Mutating a nanobody against a GIY-YIG domain protein

The surface this nanobody covers, on a GIY-YIG domain-containing protein from Alphaproteobacteria, spans several strands and the helices and loops beside them. It mixes aromatic and aliphatic side chains with charged ones, many of them acidic.

Target sequence: MREGAKGGWVYIMADRYRGTIYVGVTADIVARVDHHKRGIGSDFCARYGLGRLVWMEFGEDIRACIEQEKRLKRWRRAWKFDLIERDNPLWRDISETAV

Starting nanobody: EVQLVESGGGLVQPGGSLRLSCAASGFTIRHYTMYWVRQAPGKGLEWVSEISLILNPKKYPQSVRGRFTISRDNAKNTLYLQMNSLRPEDTAVYYCAKRTGLLPIYDGPLDGLVRGQGTLVTVSS

Predicted starting complex, target first:
């Protein structure tokens, strides 16, 4: 049984359309995105002003999400853009749908 | 235990309509991109519709566009497929599905899907 192993989110933040991106993982996407928007989510996001949530995906096991985050971070930039644009071609901020 | 249970299939005349339902348990459908796929007799699986987690875009292949509508009711954890203007070539077992892993690790649109037992739709005069 996976008690104590909660689900999680792998996500991508950006500053603008096809701009600088940050890949992250969290158990609480609403709180984590709020921290990014307030400039306290990561040093990288704060430095580059990455306040737009452009992609997210849920996993049942946060540990698997962490491994997926590591894999996604190694992806070519073009592949990450394709991932985002499959469902969010205009890179709109989707934080309102993260609830 | 992840479960998907399809229902609402049956015999219908060409031009008719059916609404399929998919009751999900063991996971929350709102967290996932959900799919309908179908398998006609003697054929492989064919993607029929998709409703995305992100911005809720709904996607359809040309063969069903304008005739089929995917939707979901997150409070009931239930996925739907409204099928209108049915044709004999729509005859198939219809499955709802979700992916087992995180996109886009998989290459094909049908790779890594978990689906239910299906519900048979027969379109015949």
């Amino acid at each position: 049984m996976r008690e104590g192993a909660k689900g999680g989110w792998v996500y991508i933040m950006a500053d603008r359309y096809r701009g600088t991106i940050y890949v992250g993982v969290t158990a609480d996407i609403v709180a984590r995105v709020d921290h990014h928007k307030r400039g306290i989510g990561s040093d990288f996001c704060a430095r580059y002003g990455l306040g737009r949530l452009v992609w997210m995906e849920f996993g049942e096991d946060i540990r698997a999400c962490i491994e997926q985050e590591k894999r996604l971070k190694r992806w070519r930039r073009a592949w990450k853009f394709d991932l985002i644009e499959r469902d969010n071609p205009l890179w709109r901020d989707i934080s309102e749908t993260a609830v | 235990e992840v479960q998907l249970v399809e229902s609402g299939g049956g015999l219908v005349q060409p031009g008719g309509s059916l609404r399929l339902s998919c009751a999900a348990s063991g996971f929350t459908i709102r967290h996932y991109t959900m799919y309908w796929v179908r398998q006609a007799p003697g054929k492989g699986l064919e993607w029929v519709s998709e409703i995305s987690l992100i911005l809720n875009p709904k996607k359809y292949p040309q063969s069903v566009r304008g005739r089929f509508t995917i939707s979901r009711d997150n409070a009931k954890n239930t996925l739907y497929l409204q099928m209108n203007s049915l044709r004999p070539e729509d005859t198939a077992v219809y499955y709802c599905a979700k992916r087992t892993g995180l996109l886009p690790i998989y290459d094909g649109p049908l790779d890594g899907l978990v689906r239910g037992q299906g519900t048979l739709v027969t379109v015949s005069s």

Nothing here has been tested in an assay: structures and effects on binding are all computed. Residues are numbered sequentially along each chain, not by an antibody scheme.

At the start, the binder's CDR1 loop lies against target W9 and F58, CDR2 stretches from target M56 and I94 to R86 and D87, and CDR3 meets target E57 and Q68. Each round mutates the template, meaning the best binder design so far.

Round 1. What do Y32W in CDR1 and L102T in CDR3 do together?

Prediction: The pair is computed to be unfavorable, so the template stays. Binder Y32 rests on target F58 and hydrogen-bonds to E60, while binder L102 lies against target E57 and Q68. The variant cannot be placed reliably. Losing either the tyrosine hydroxyl or leucine's nonpolar bulk could be responsible.

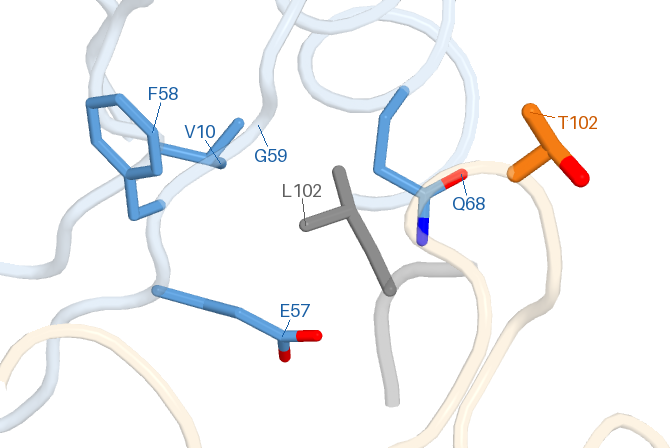
L102T, overlaid on the template's pose near target E57 and Q68, with the old side chain gray, the new one orange and target residues blue. The close-ups each come from a single predicted structure, whose polar contacts are dashed; the text goes by what most predictions agree on, which may be fewer bonds.

Round 2. How does L102F fare alone?

Prediction: It is predicted to be harmless, with no clear gain, and is not kept. The ring retains leucine's contacts with target E57 and Q68 and also reaches V10, G59, A64 and C65, between the strands and a helix. Touching more of the target does not automatically improve a design.

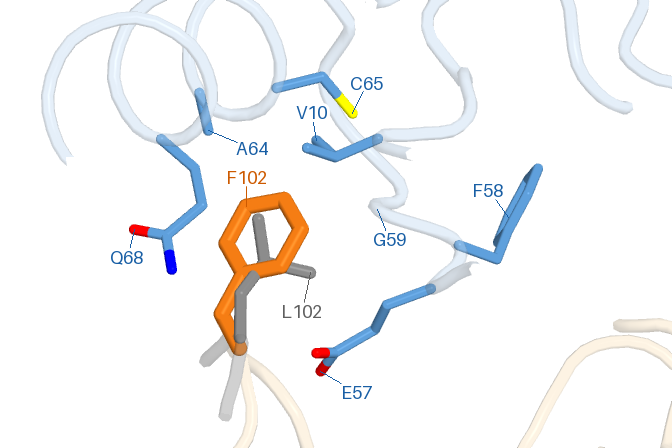
L102F among target V10, E57, G59, A64, C65 and Q68.

Round 3. What if L102F comes with L53N in CDR2 and I105L in CDR3?

Prediction: This combination is computed to be favorable and becomes the template. Binder I105 only grazes target Q68 and W75, whereas L105 settles against target W75, W79, D82 and L83. Nearby, binder L103 gains contact with target R86, and binder Y106 a hydrogen bond to target D82. Binder F102 sits as in round 2, and N53 loosens leucine's hold on target W9 and M56. A better fit of leucine to the tryptophan-rich patch is plausible, but its contribution is not isolated.

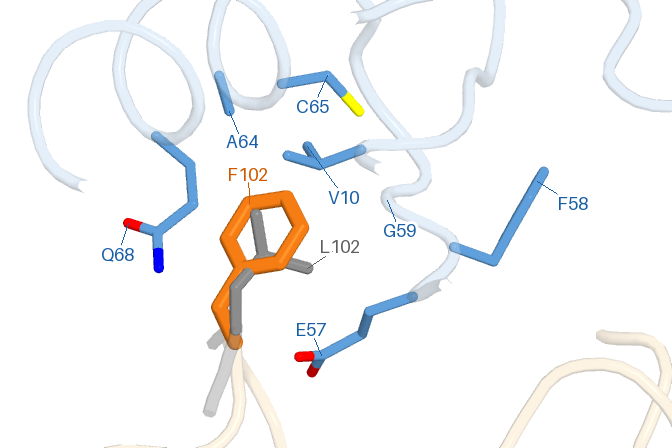
L102F with target V10, E57, F58, A64, C65 and Q68.

Round 4. What follows from R30G, E50A and Y106F, one in each CDR?

Prediction: Together they are predicted to be harmful and are dropped. In the template, binder R30 hydrogen-bonds to the backbone of target V99, binder E50 forms a salt bridge with target R86, and binder Y106 hydrogen-bonds to target D82. Each mutation removes a polar group, but without a dependable pose the losses cannot be weighed.

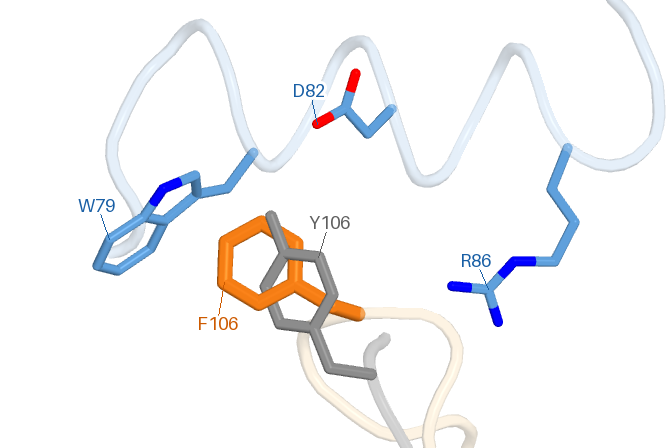
Y106F beside target W79, D82 and R86.

Round 5. What is the effect of exchanging rings through F102H?

Prediction: The exchange is computed to be strongly unfavorable, and F102 stays. Phenylalanine fills a site lined partly by target V10, A64 and C65, while the histidine variant finds no convincing placement. A smaller, more polar ring probably suits that nonpolar lining poorly.

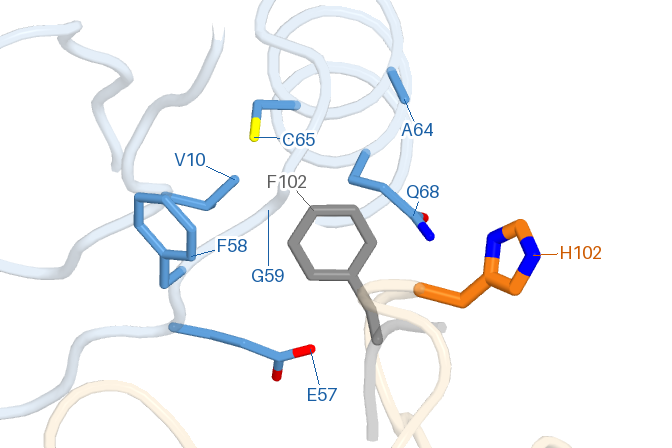
F102H near target V10, A64, C65 and Q68.

Round 6. How does the design respond to F27M, K59Y and F102T?

Prediction: The set is predicted to be very harmful and is discarded. Binder F27, in CDR1, has no lasting target contact, but K59 in CDR2 pairs with target D87, and binder F102 occupies the site by target A64 and C65. The new pose is uncertain. Losing the charge, the ring or both may account for the result.

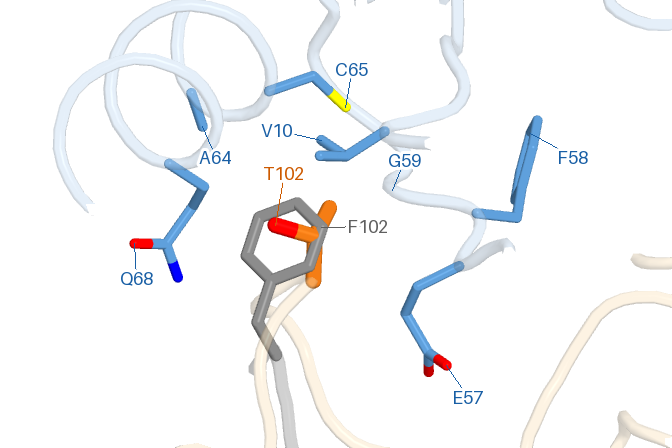
F102T with target V10, E57, A64, C65 and Q68.

Round 7. What happens when CDR1 takes H31L and Y32I?

Prediction: The change is computed to be neutral, leaving the template as it is. Binder L31 covers target W9 and F58 as histidine does. Binder I32 still touches target F58 but lacks the hydrogen bond to E60. This aromatic patch seems to accept aliphatic partners, and the bond appears dispensable here.

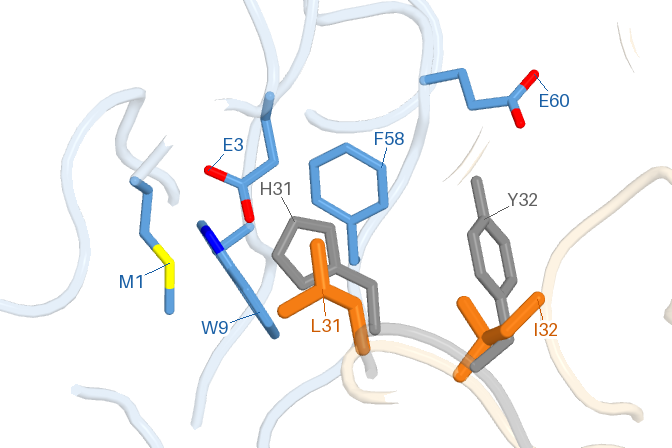
H31L and Y32I near target W9, F58 and E60.

Round 8. What comes of G108D and P109I in CDR3?

Prediction: The pair is predicted to be helpful, and both are carried forward. Neither original residue contacts the target steadily. Nor does D108, and I109 merely brushes target R86, so contacts do not explain the gain. Replacing glycine and proline may alter the shapes the loop prefers.

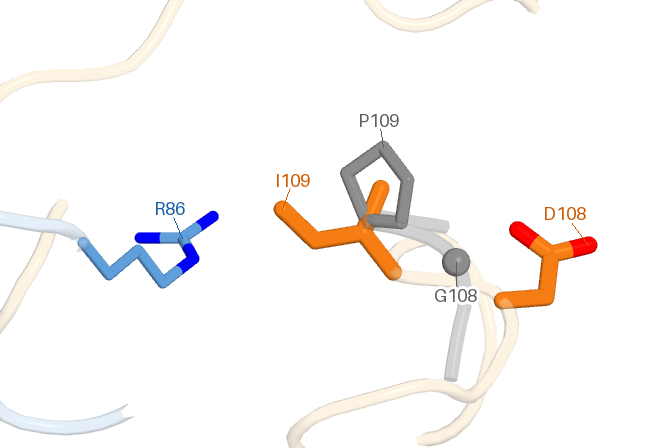
G108D and P109I with target R86.

Round 9. How do R30W, N53V and L103N compare with the template?

Prediction: They are computed to be unfavorable, and none is kept. Binder W30 leans on target W9, giving up arginine's hold on target V99, and binder V53 only skims the surface. Binder N103 keeps the backbone hydrogen bond to target E57 but loses leucine's contact with R86. The salt bridge from binder E50 to target R86 also goes. New contacts, from binder I54 to target D87 and from the binder's P104 backbone to target R86, apparently fail to compensate.

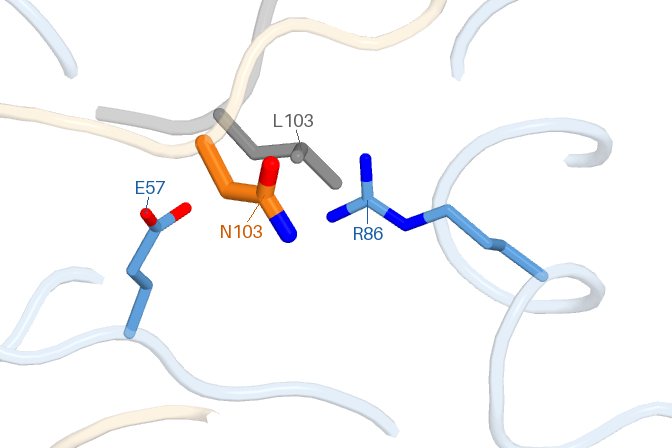
L103N with target E57 and R86.

Round 10. What results from N53D and L55I in CDR2, together with Y106K?

Prediction: This set is predicted to be severely harmful, so the template stands. Beforehand, binder N53 lightly touches target W9 and M56, binder L55 rests on target R92 and I94, and binder Y106 bonds to target D82. Afterwards, no trustworthy pose emerges. New charges beside nonpolar surfaces may be costly, though no single mutation can be blamed.

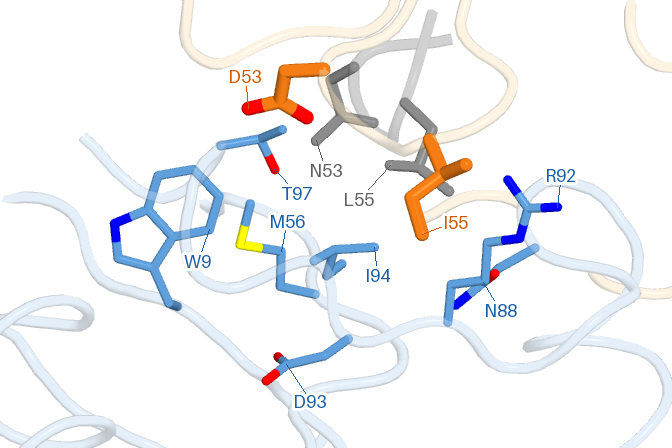
N53D and L55I near target W9, M56, R92 and I94.

Round 11. Does shortening a CDR2 acid with E50D matter?

Prediction: The mutation is predicted to be harmless but no improvement, and E50 remains. Aspartate preserves the salt bridge to target R86 and avoids the close approach to negatively charged target D87, while binder K59 gains packing against target R86. These tidier contacts bring no evident net benefit.

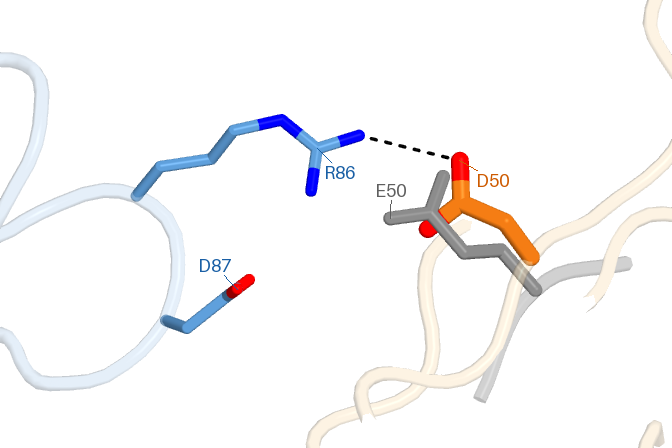
E50D beside target R86 and D87.

Round 12. What does I29F do in CDR1?

Prediction: It is computed to be favorable and joins the template. Neither side chain touches the target steadily. Elsewhere, binder K59 gains packing against target R86, while binder I54 and L105 lose contact with target W55 and W79, respectively. These shifts offer no clear explanation; the ring may act indirectly, by reshaping the loop.

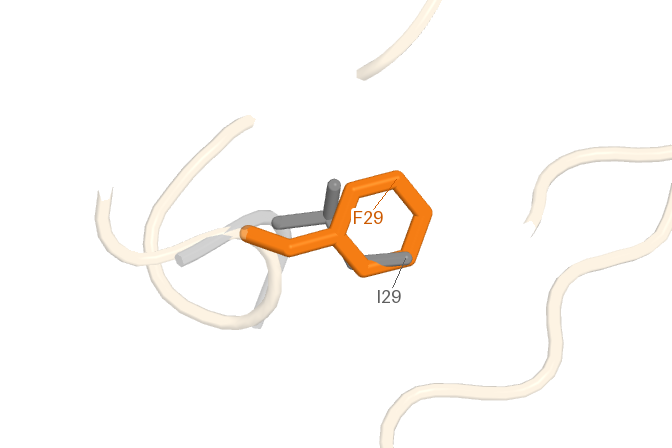
I29F, with no target residue close enough to be drawn.

Round 13. What is the joint effect of S52D in CDR2 with L105W and Y106A?

Prediction: The trio is computed to be highly unfavorable and is set aside. With no reliable new pose, the old contacts are the only guide. Binder S52 hydrogen-bonds to target D87, which an aspartate might repel. Tryptophan may crowd the space leucine occupies by target W75, D82 and L83, and alanine cannot reproduce tyrosine's contacts with target W79 and D82.

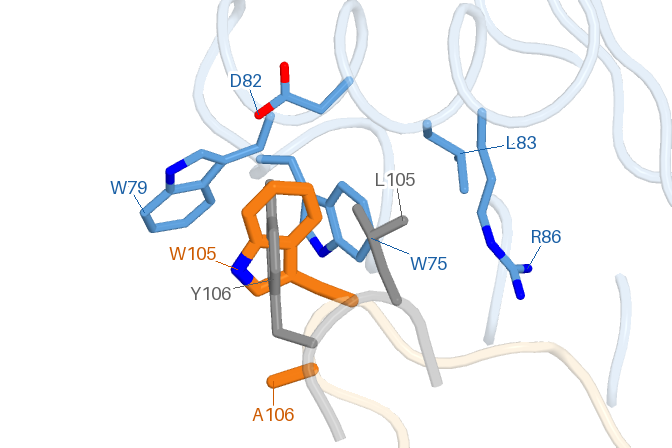
L105W and Y106A near target W75, W79, D82 and L83.

Round 14. How do the neighboring mutations F102L and L103I fare?

Prediction: They are predicted to be very harmful, and neither is adopted. Binder L102 no longer reaches target V10 or G59. Binder I103 keeps its backbone bond to target E57 and adds one to Q68, but leaves R86. Binder Y32, L105 and Y106 also lose packing against target E60, D82 and W79, respectively. Since leucine and phenylalanine perform alike in round 2, the cost may come from the branching of isoleucine near the backbone, or from a template that now depends more on the ring.

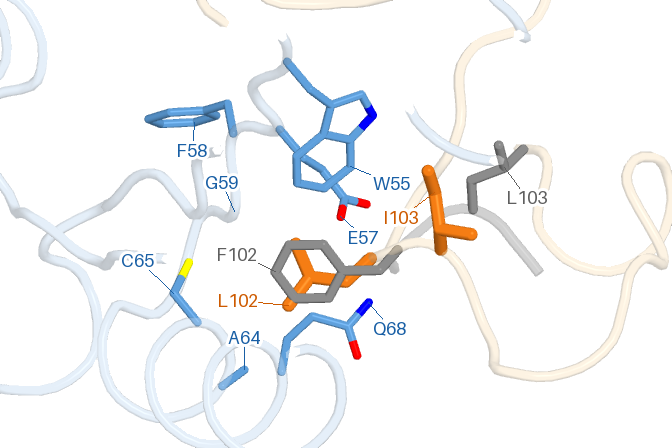
F102L and L103I with target E57, G59, A64, C65 and Q68.

Round 15. Where do L103Y and I109A leave the design?

Prediction: Their effect is computed to be about neutral, and the template is unchanged. Binder Y103 maintains the backbone bond to target E57 and the packing against R86, adding a hydrogen bond to that arginine. Binder A109 loses a faint contact with target R86. Both changes may be minor, or they may cancel.

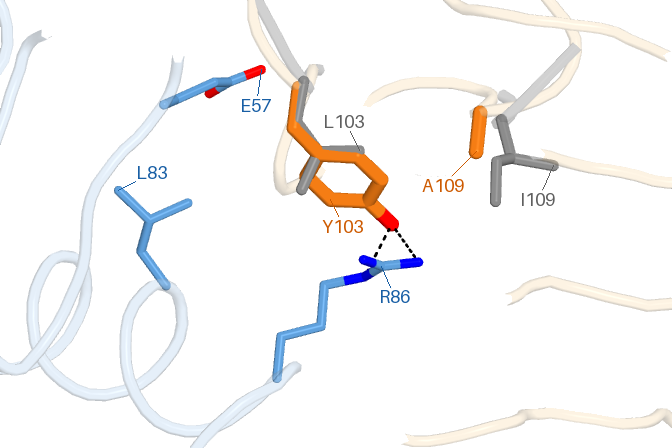
L103Y and I109A near target E57, L83 and R86.

Round 16. What happens with I54L and P57G in CDR2?

Prediction: The two are predicted to be helpful and enter the template. Binder L54 still lies against target M56 and I94, and its backbone now hydrogen-bonds to target T97. Target D87 loses both its contact with the proline and its hydrogen bond with binder S52. Glycine's flexibility may let the loop settle toward target T97, although the mutations are not separated here.

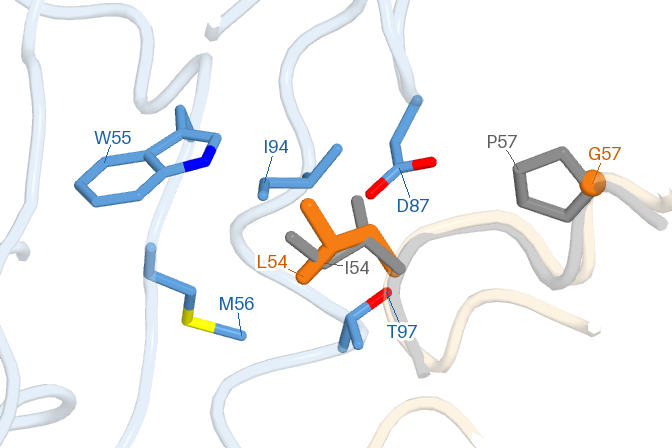
I54L and P57G with target M56, D87, I94 and T97.

Round 17. What does K59Q do by itself?

Prediction: It is computed to be strongly unfavorable, so lysine stays. Glutamine retains the hydrogen bond to the backbone of target R86, but loses packing against that residue and the salt bridge to target D87. Those interactions seem to far outweigh any repulsion between lysine and the nearby arginine.

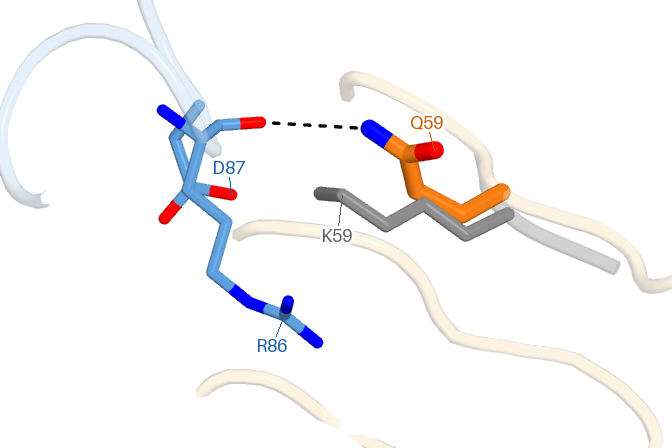
K59Q beside target R86 and D87.

Round 18. What is the result of pairing L54I with L103I?

Prediction: This pairing is predicted to be harmful and is not retained. Binder I54 still meets target M56 and I94 but lacks the backbone bond to T97. Binder I103 keeps its bond to target E57 and its contact with R86, and also presses against E57. The missing bond is a plausible cause, though L103I, also present in round 14, may contribute.

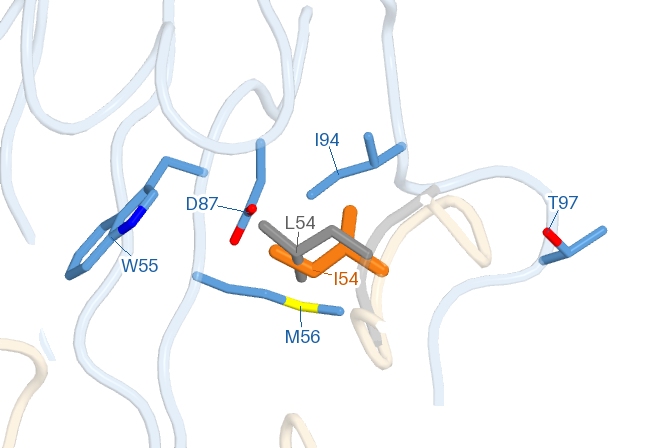
L54I near target M56, I94 and T97.

Round 19. How does adding a hydroxyl through F102Y affect the design?

Prediction: The addition is computed to be highly unfavorable, and the template keeps F102. Tyrosine still touches target G59, C65 and Q68 but loses V10, E57 and A64, and binder L103 comes away from target R86. The site probably has little room for a polar tip, which would displace the ring.

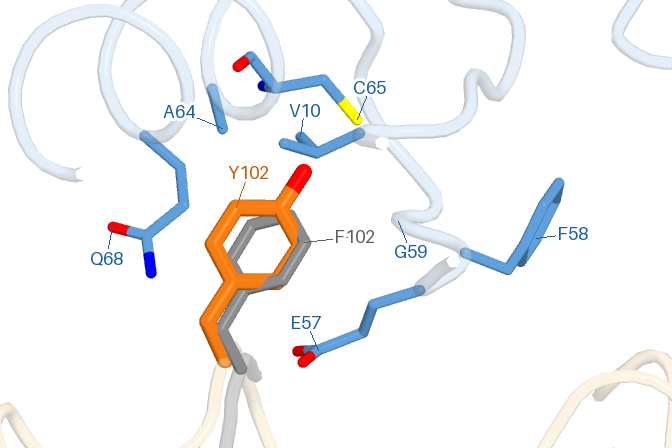
F102Y among target V10, E57, G59, A64, C65 and Q68.

The best design overall is the template from round 16, carrying I29F, L53N, I54L, P57G, L102F, I105L, G108D and P109I. It is computed to be far more favorable than the start, with a confidently modelled interface.

Final nanobody: EVQLVESGGGLVQPGGSLRLSCAASGFTFRHYTMYWVRQAPGKGLEWVSEISNLLNGKKYPQSVRGRFTISRDNAKNTLYLQMNSLRPEDTAVYYCAKRTGFLPLYDDILDGLVRGQGTLVTVSS

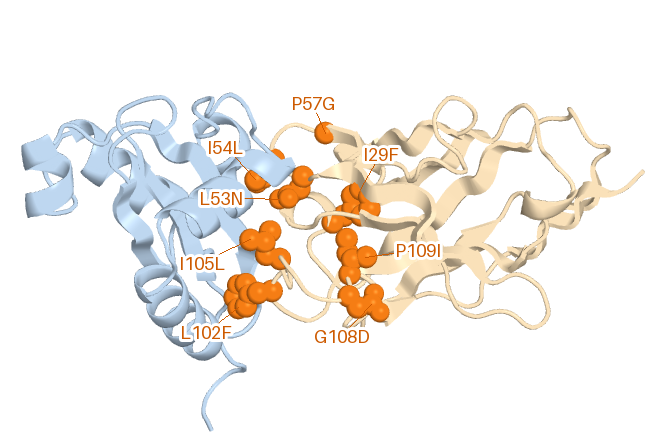
The whole final complex, with the target pale blue, the binder pale orange and side chains that differ from the start as orange spheres.

Against this target, the predictions favor a CDR3 that offers nonpolar side chains of suitable shape. Binder F102 fills the site around target V10, A64 and C65, where leucine does as well only in the starting design. Binder position 103 supplies a backbone bond to target E57, with leucine or tyrosine reaching R86. Binder L105 and Y106 cover target W75, W79, D82 and L83, though neither position is tested alone.

In CDR2, the predictions favor a positive K59 facing target D87, and L54 against target M56 and I94, accompanied by binder G57. Either acid at binder position 50 can pair with target R86. In CDR1, positions 31 and 32 can cover target W9 and F58 with aromatic or aliphatic side chains. Residues with little or no target contact matter too, as binder F29 and the D108 and I109 pair show.

The clearest things to avoid in the binder are polar groups at position 102 and loss of the lysine at 59. Isoleucine at 103, aspartate at 52 or 53, and replacements for Y106 are also suspect, although they appear only alongside other mutations.